The binder covers a largely helical surface of a hemolysin from Actinomycetota, where aromatic and aliphatic side chains lie among several arginines. All structures and binding verdicts here come from computation, not measurement.

Target sequence: MGKTATQARYSVAVADDADTVRAAQRLRNEVFGLDRPGGLDIDPFDEFCDHIVVRATDSGEVVGTYRLLPPGRTDRLYSEGEFDLGALRGVRADVVEAGRSCVHPAHRSGAVITLLWGALARYVLLSGHRWLAGSASVSLADGPDLATTACTRAAEHLSPPELRVRPYQPWTPPGPPSCQPPLPPLLQGYLRLGAWVCGPPAHDPDFGTADLFVLLSMDRVHPRYLEFFLAARG

Starting sequence of the 81-residue minibinder: SEEKFERDAARIKEVMTKLLSGIEGEPTIIQIGDDDSGENPYRQYQFRYKNKDTKTILTKTVRLYPDGSVEIVDFYEEELN

Predicted complex (target, then binder):
């Protein structure tokens, strides 16, 4: 079965108009299952953020997004609602916080998430910042096994002691998992890029998740990933 | 694990260079995941190359199975700008 590949199937950009930001907020509302008024997932951080979007070329629809909070836009990180980030005080001016990432269910075979990661890496590097941080959510909807497995993997990737953080409301594994499901693609991707997990997860009852705070030094990203993401000329 | 990456990458390059035409230069490969949960486990990669015929950069999402077979499951294309 041959493919006719005369045009790009997706495009990726930082949103530059309000309609595109609203499309990202609509996708977030749908994917996160939030049922917000007007169909838009909006919070107070949105106005301080840049929004990466991936569009499907054939429909023009936004099918993937990341939200980015660069330093200097506001006094707080979103993750401060879940974690005491006091340990990060010395690096804070150089942290881009990423969150609210999602991919439309029909577009999860790999292309959209890697376009998002590439745009994220370029954004952080071109801005001159060293650190990417954020909360990586692990669903509790099917019981504790996924989050317990994630905690086991996280123990292999702990941040140095001086960059450890504590959740205000910790989630604690209830015991050994009965199975070890594959990690969510977002968390897997961060760990493959060389991110640290900076402590035990926070329980987020509103989203039904256990959230791990991840911290990635751009200096630690394996060269093959940087070469891959930066090969695009743009 | 670096040894496993090198073996997987070599196998993927072998299959993809026989399958695809127009590859210009050296393709690049990264692992993006794996799935051991099903009856047919796999490791998942991105295979990126410049296509001299279309003058574009193609990135294929591929799955490598234990028997050495490679399946293309998605792709995207970028213009050379």
């Amino acid at each position: 079965m041959g493919k006719t590949a005369t045009q790009a199937r997706y495009s990726v950009a930082v949103a530059d108009d309000a309609d595109t930001v609203r499309a990202a907020q609509r996708l977030r509302n749908e994917v996160f299952g939030l049922d917000r008024p007007g169909g838009l997932d909006i919070d107070p951080f949105d106005e301080f953020c840049d929004h990466i979007v991936v569009r499907a070329t054939d429909s023009g629809e936004v099918v993937g997004t990341y939200r980015l909070l660069p330093p200097g836009r506001t006094d707080r990180l979103y993750s401060e609602g879940e974690f005491d980030l006091g340990a990060l005080r010395g690096v804070r001016a150089d942290v881009v916080e990423a969150g609210r990432s999602c991919v439309h269910p029909a577009h999860r075979s790999g292309a959209v998430i890697t376009l998002l990661w590439g745009a994220l890496a370029r954004y952080v590097l071109l801005s001159g910042h060293r650190w990417l941080a954020g909360s990586a959510s692990v669903s509790l909807a099917d019981g504790p096994d996924l989050a317990t497995t994630a905690c086991t993997r996280a123990a292999e990737h702990l941040s140095p002691p001086e960059l450890r953080v504590r959740p205000y409301q910790p989630w604690t594994p209830p015991g050994p998992p009965s199975c070890q499901p594959p990690l969510p693609p977002l968390l897997q991707g961060y760990l493959r890029l060389g991110a640290w997990v900076c402590g035990p997860p926070a329980h987020d009852p509103d989203f039904g998740t256990a959230d791990l705070f991840v911290l990635l030094s751009m200096d630690r990203v394996h060269p093959r990933y940087l070469e891959f993401f930066l090969a695009a000329r743009g | 694990s670096e040894e496993k990456f090198e073996r997987d990458a070599a196998r993927i390059k072998e299959v993809m260079t026989k399958l695809l035409s127009g590859i210009e230069g050296e393709p690049t490969i990264i692992q993006i995941g794996d799935d051991d949960s099903g009856e047919n486990p796999y490791r998942q990669y991105q295979f990126r190359y410049k296509n001299k015929d279309t003058k574009t950069i193609l990135t294929k999402t591929v799955r490598l199975y234990p028997d050495g077979s490679v399946e293309i499951v998605d792709f995207y294309e970028e213009e050379l700008n």

On binder strand 1, I30 rests against target R224, Y225, F228 and F229, while I32 meets target T114 and W117. Strand 2 also reaches target F228, and Y76 on strand 4 covers target A111 and L115. Binder E2, D34 and D74 form salt bridges with target R224, R192 and R9, respectively. Each mutant is compared with the parent sequence, the best design up to that point.

## Mutant 1: I30V, I57L

Together, I30V and I57L are predicted to improve binding. On strand 3, L57 reaches target A232, where isoleucine had no stable partner. The smaller V30 keeps target R224, Y225 and F228 but loses F229, and the binder shifts. The new leucine contact may outweigh that loss, though neither change is tested alone. Both are carried forward.

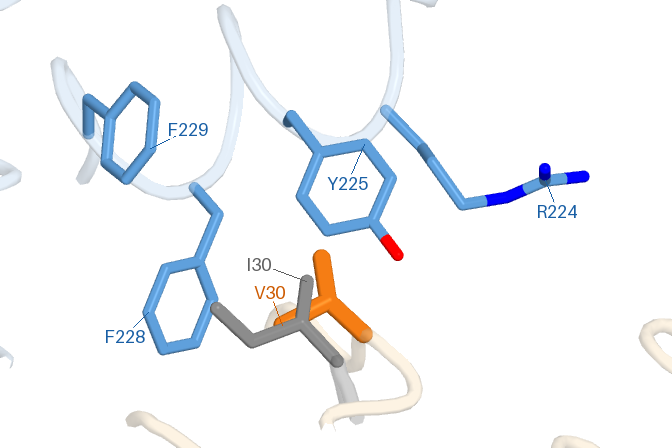
I30V, with the old side chain gray, the new one orange, and target R224, Y225, F228 and F229 blue. The close-ups each come from a single predicted structure, whose polar contacts are dashed; a bond that most other predictions lack is treated as absent in the text.

## Mutant 2: Q31V, Y76H

The calculation strongly disfavors Q31V with Y76H. In the parent sequence, Q31 makes a backbone hydrogen bond with target Y225, and Y76 lies against target Y10, A111, T114 and L115. The mutant cannot be placed reliably, so its contacts are unknown. A smaller, more polar histidine may suit that mostly nonpolar patch poorly.

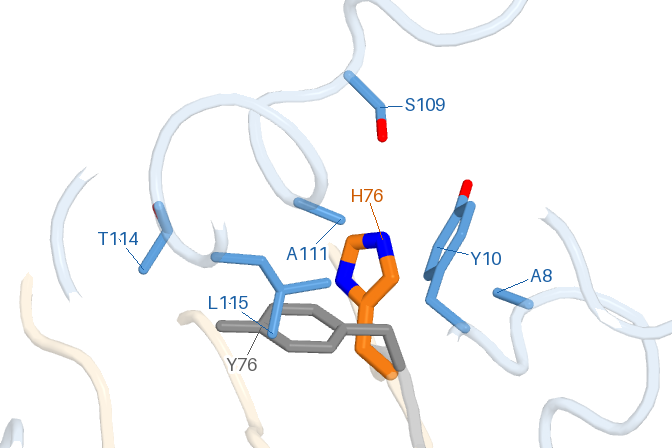
Y76H overlaid on the parent's pose, near target Y10, A111, T114 and L115.

## Mutant 3: T61I

By the model, T61I makes the design far more likely to bind. Threonine at this strand 3 position has no persistent target contact, whereas isoleucine sits against target G110 and A111. These small residues plausibly leave room for a branched hydrocarbon. The binder shifts, and its I32 regains target W117. T61I is kept.

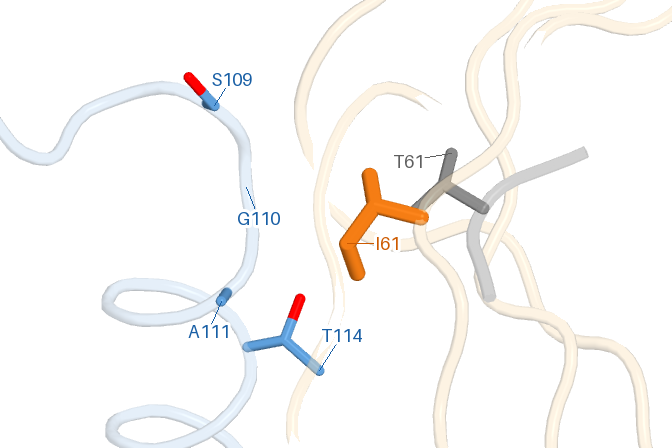
T61I beside target S109, G110, A111 and T114.

## Mutant 4: N81I

N81I leaves predicted binding about the same. The binder's terminal asparagine hydrogen bonds to the backbone of target L230 and A231 and touches A231 through R233; isoleucine retains only R233. Such bonds at a chain end may be worth little. N81 stays.

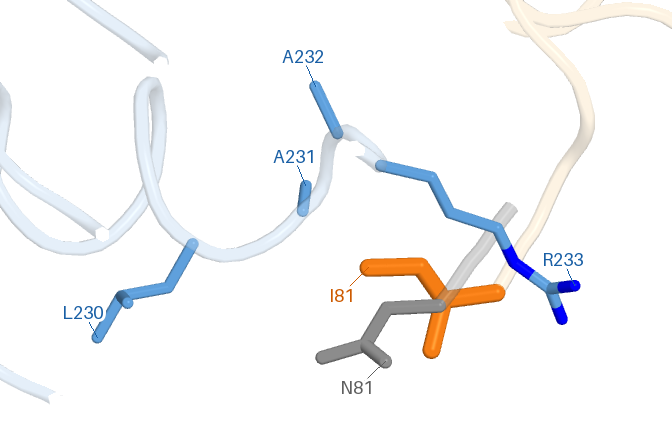
N81I beside target L230, A231, A232 and R233.

## Mutant 5: T28Y, V30I

T28Y with V30I is favored by the calculation. On strand 1, threonine touches only target F228, while tyrosine extends to E227 as well. Restoring I30 recovers the contact with target F229. Fuller coverage of this aromatic helix probably explains the gain, which belongs to the pair. Both enter the parent sequence.

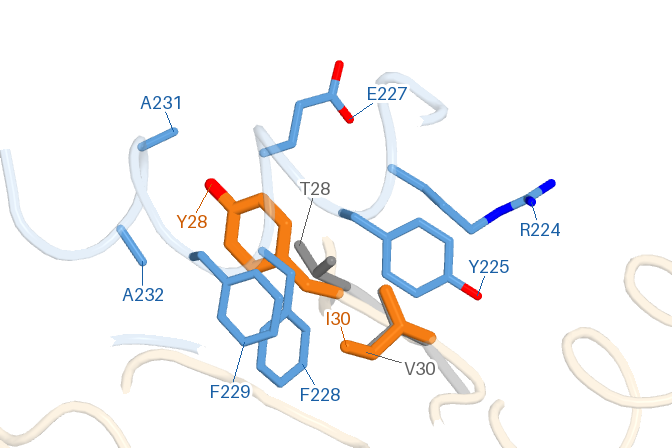
V30I and T28Y with target R224, Y225, E227, F228 and F229.

## Mutant 6: Q46E, R48Y

Combining Q46E and R48Y is predicted to impair binding severely. Both original strand 2 residues lean on target F228; Q46 also hydrogen bonds to target T114, and R48 to the F228 backbone. No dependable complex emerges for the mutant. A carboxylate near the phenyl ring, a rigid tyrosine, or both may fit badly.

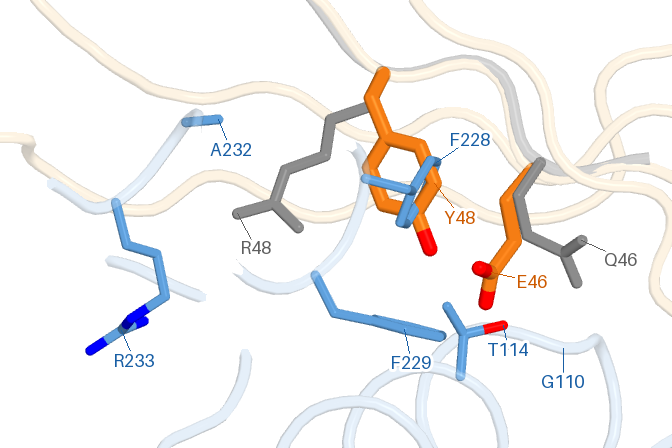
R48Y and Q46E overlaid on the parent's pose, near target T114, F228, F229 and A232.

## Mutant 7: I30V, Y76H

With I30V and Y76H, the model finds binding much less likely. H76 still touches target A111 and L115 and hydrogen bonds to T114, but the binder moves, and position 30 trades the target's aromatic cluster for R192. Since valine was tolerated in an earlier parent sequence, suspicion falls on histidine, although its effect is not isolated.

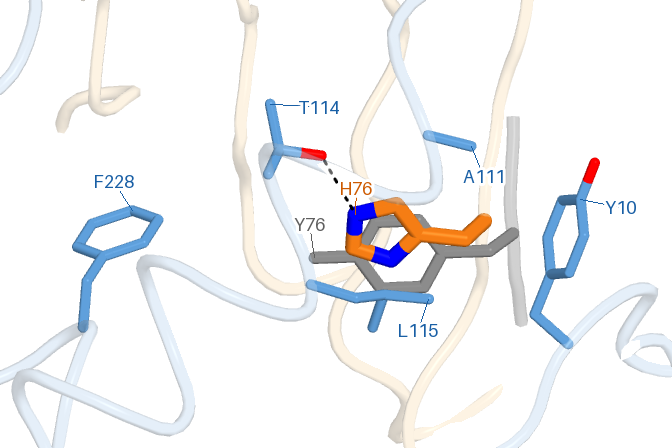
Y76H among target Y10, A111, T114, L115 and F228.

## Mutant 8: Y28F, I32Y

Y28F plus I32Y is disfavored by the calculation. F28 preserves the contacts with target E227 and F228 and adds A231. Y32, however, gives up target W117, G189 and L193 for I113. The likelier problem is that a bulky ring cannot occupy the site that isoleucine fills.

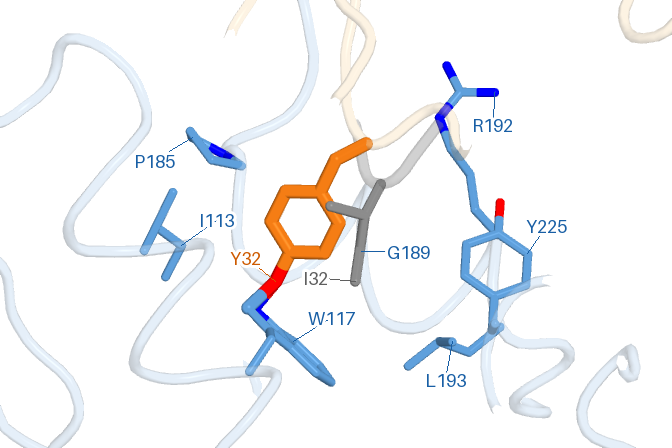
I32Y with target I113, W117, G189 and L193.

## Mutant 9: F75I, E77F

F75I and E77F together sharply reduce predicted binding. In the parent sequence, these strand 4 residues hold the target's N-terminal loop: F75 lies along target R9, E77 touches target A8, and both form hydrogen bonds with R9 involving backbone atoms. The mutant has no trustworthy placement, so disruption of this edge is only a possible cause.

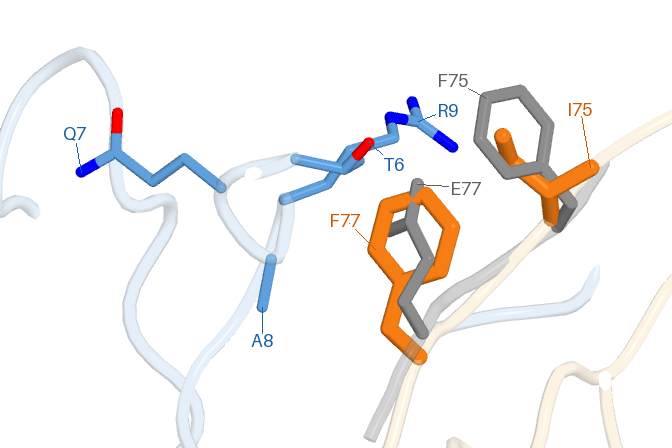
E77F and F75I overlaid on the parent's pose, near target T6, Q7, A8 and R9.

## Mutant 10: F75I, Y76L

Pairing F75I with Y76L is heavily disfavored by the calculation. I75 keeps the backbone hydrogen bond to target R9 but loses the packing that phenylalanine supplied. L76 still meets target A111, T114 and L115, yet the binder shifts and its E2 loses the salt bridge to target R224. Broad aromatic faces on strand 4 may help set the binder's orientation.

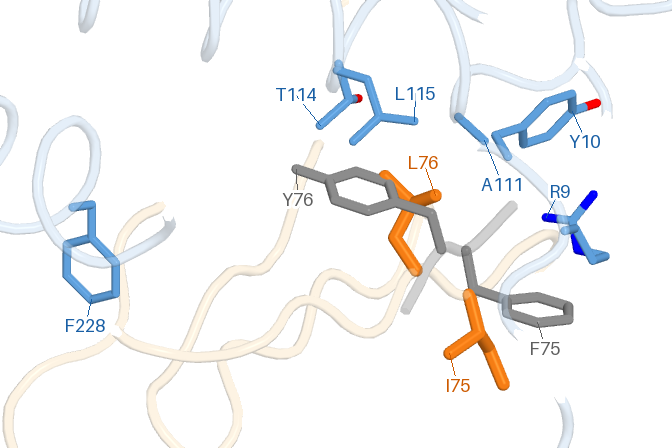
Y76L and F75I with target R9, A111, T114 and L115.

## Mutant 11: E6K, I32K

The mutant carrying E6K and I32K is far less likely to bind, by the model. Position 6, on helix 1, has no lasting target contact in either form. K32 leaves target W117, G189 and L193 and only grazes R192 as the binder moves. A positive charge probably suits neither the nonpolar site nor the adjacent arginine.

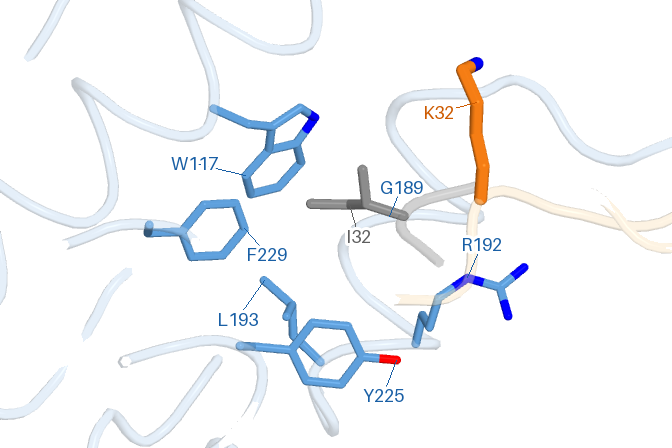
I32K near target W117, G189, R192 and L193.

## Mutant 12: F5Y, V73E

F5Y with V73E is predicted to impair binding. Either ring at helix position 5 rests on target R224, and strand 4 position 73 only brushes target S109 before and after. Elsewhere, binder I32 loses target W117, G189 and L193. That may matter, but the local contacts do not explain the result.

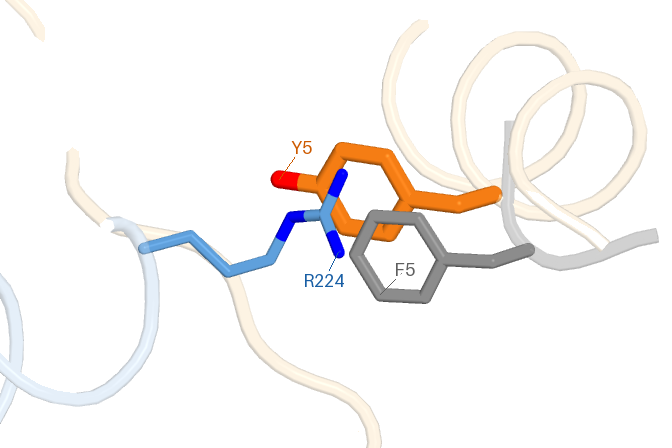
F5Y beside target R224.

## Mutant 13: Q46A, R48A

The calculation favors Q46A with R48A. The hydrogen bonds to target T114 and the F228 backbone disappear, but both alanines still touch F228. Binder Q44 gains a hydrogen bond to the backbone of target S109, and binder E78 a salt bridge with target R122. Short side chains may let the sheet settle over the ring without burying polar groups. Both changes are kept.

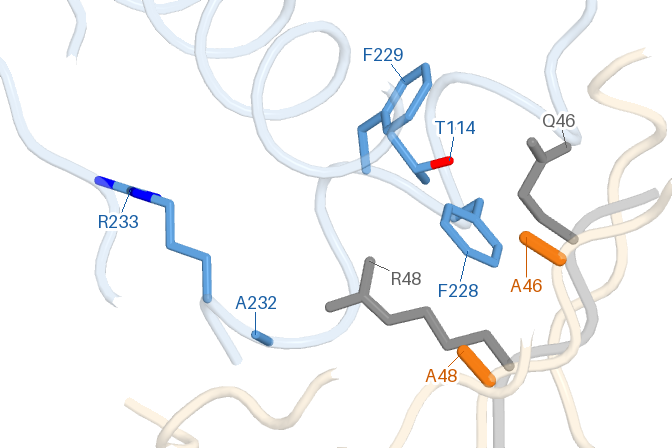
Q46A and R48A with target T114, F228, F229, A232 and R233.

## Mutant 14: I29R, D53E

Predicted binding falls steeply with I29R and D53E. In the parent sequence, I29 on strand 1 only skims target R224 and F228, and loop residue D53 has no regular partner. The mutant cannot be positioned with confidence. These slight contacts do not explain the loss; arginine might disturb the strand itself.

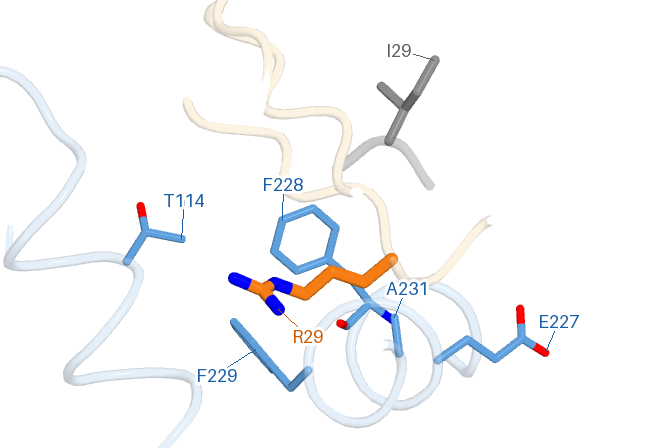
I29R overlaid on the parent's pose, near target E227, F228, F229 and A231.

## Mutant 15: L80M

L80M is essentially neutral in the calculation. Leucine in the binder's terminal loop rests on target A232, while methionine makes only glancing contact, suggesting a tolerant position. L80 stays.

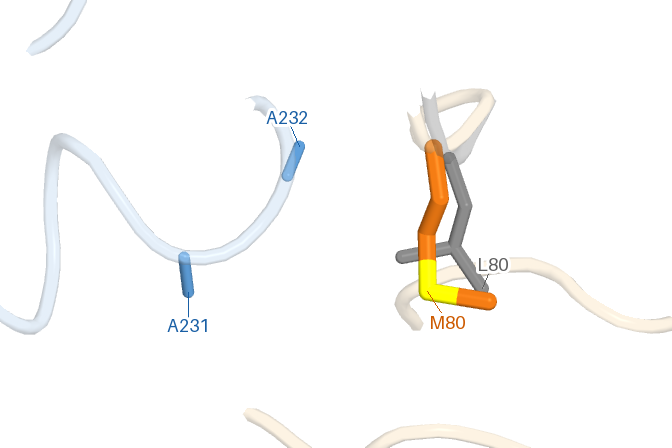
L80M beside target A231 and A232.

## What the target wants from a binder

Mutant 13 is the best design overall, carrying T28Y, Q46A, R48A, I57L and T61I. Its interface is modelled confidently, and its predicted binding is far better than that of the start.

Final sequence: SEEKFERDAARIKEVMTKLLSGIEGEPYIIQIGDDDSGENPYRQYAFAYKNKDTKTLLTKIVRLYPDGSVEIVDFYEEELN

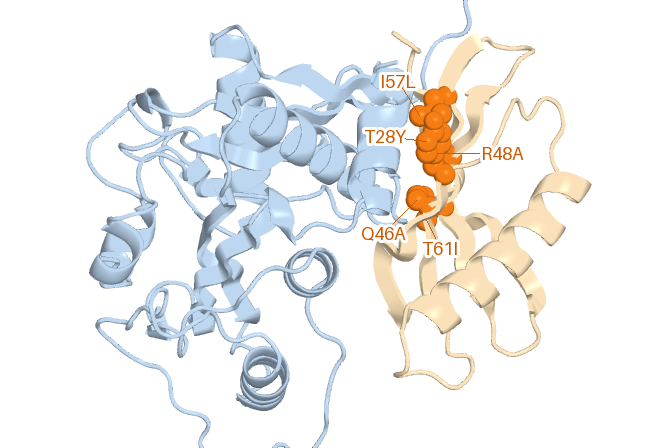
The final complex, with the target pale blue, the binder pale orange, and side chains that differ from the start as orange spheres.

The predictions favor a largely nonpolar sheet face with side chains sized to the target. Around target F228, they favor Y28 and I30 alongside alanines at binder positions 46 and 48, with L57 reaching target A232. Isoleucine at binder position 61, over target G110 and A111, is the only gain traced to a single change. Paired changes suggest keeping a branched aliphatic residue at binder position 32 against target W117, and aromatic F75 and Y76 against target R9 and the helix bearing A111 and L115. Acidic binder residues E2, D34, D74 and E78 pair with the surrounding arginines, though none is tested directly.

The predictions disfavor combinations that put lysine or tyrosine at binder position 32, glutamate and tyrosine at 46 and 48, or arginine at 29, and those that replace F75 or Y76. The changes tried at the binder's C-terminus make little predicted difference.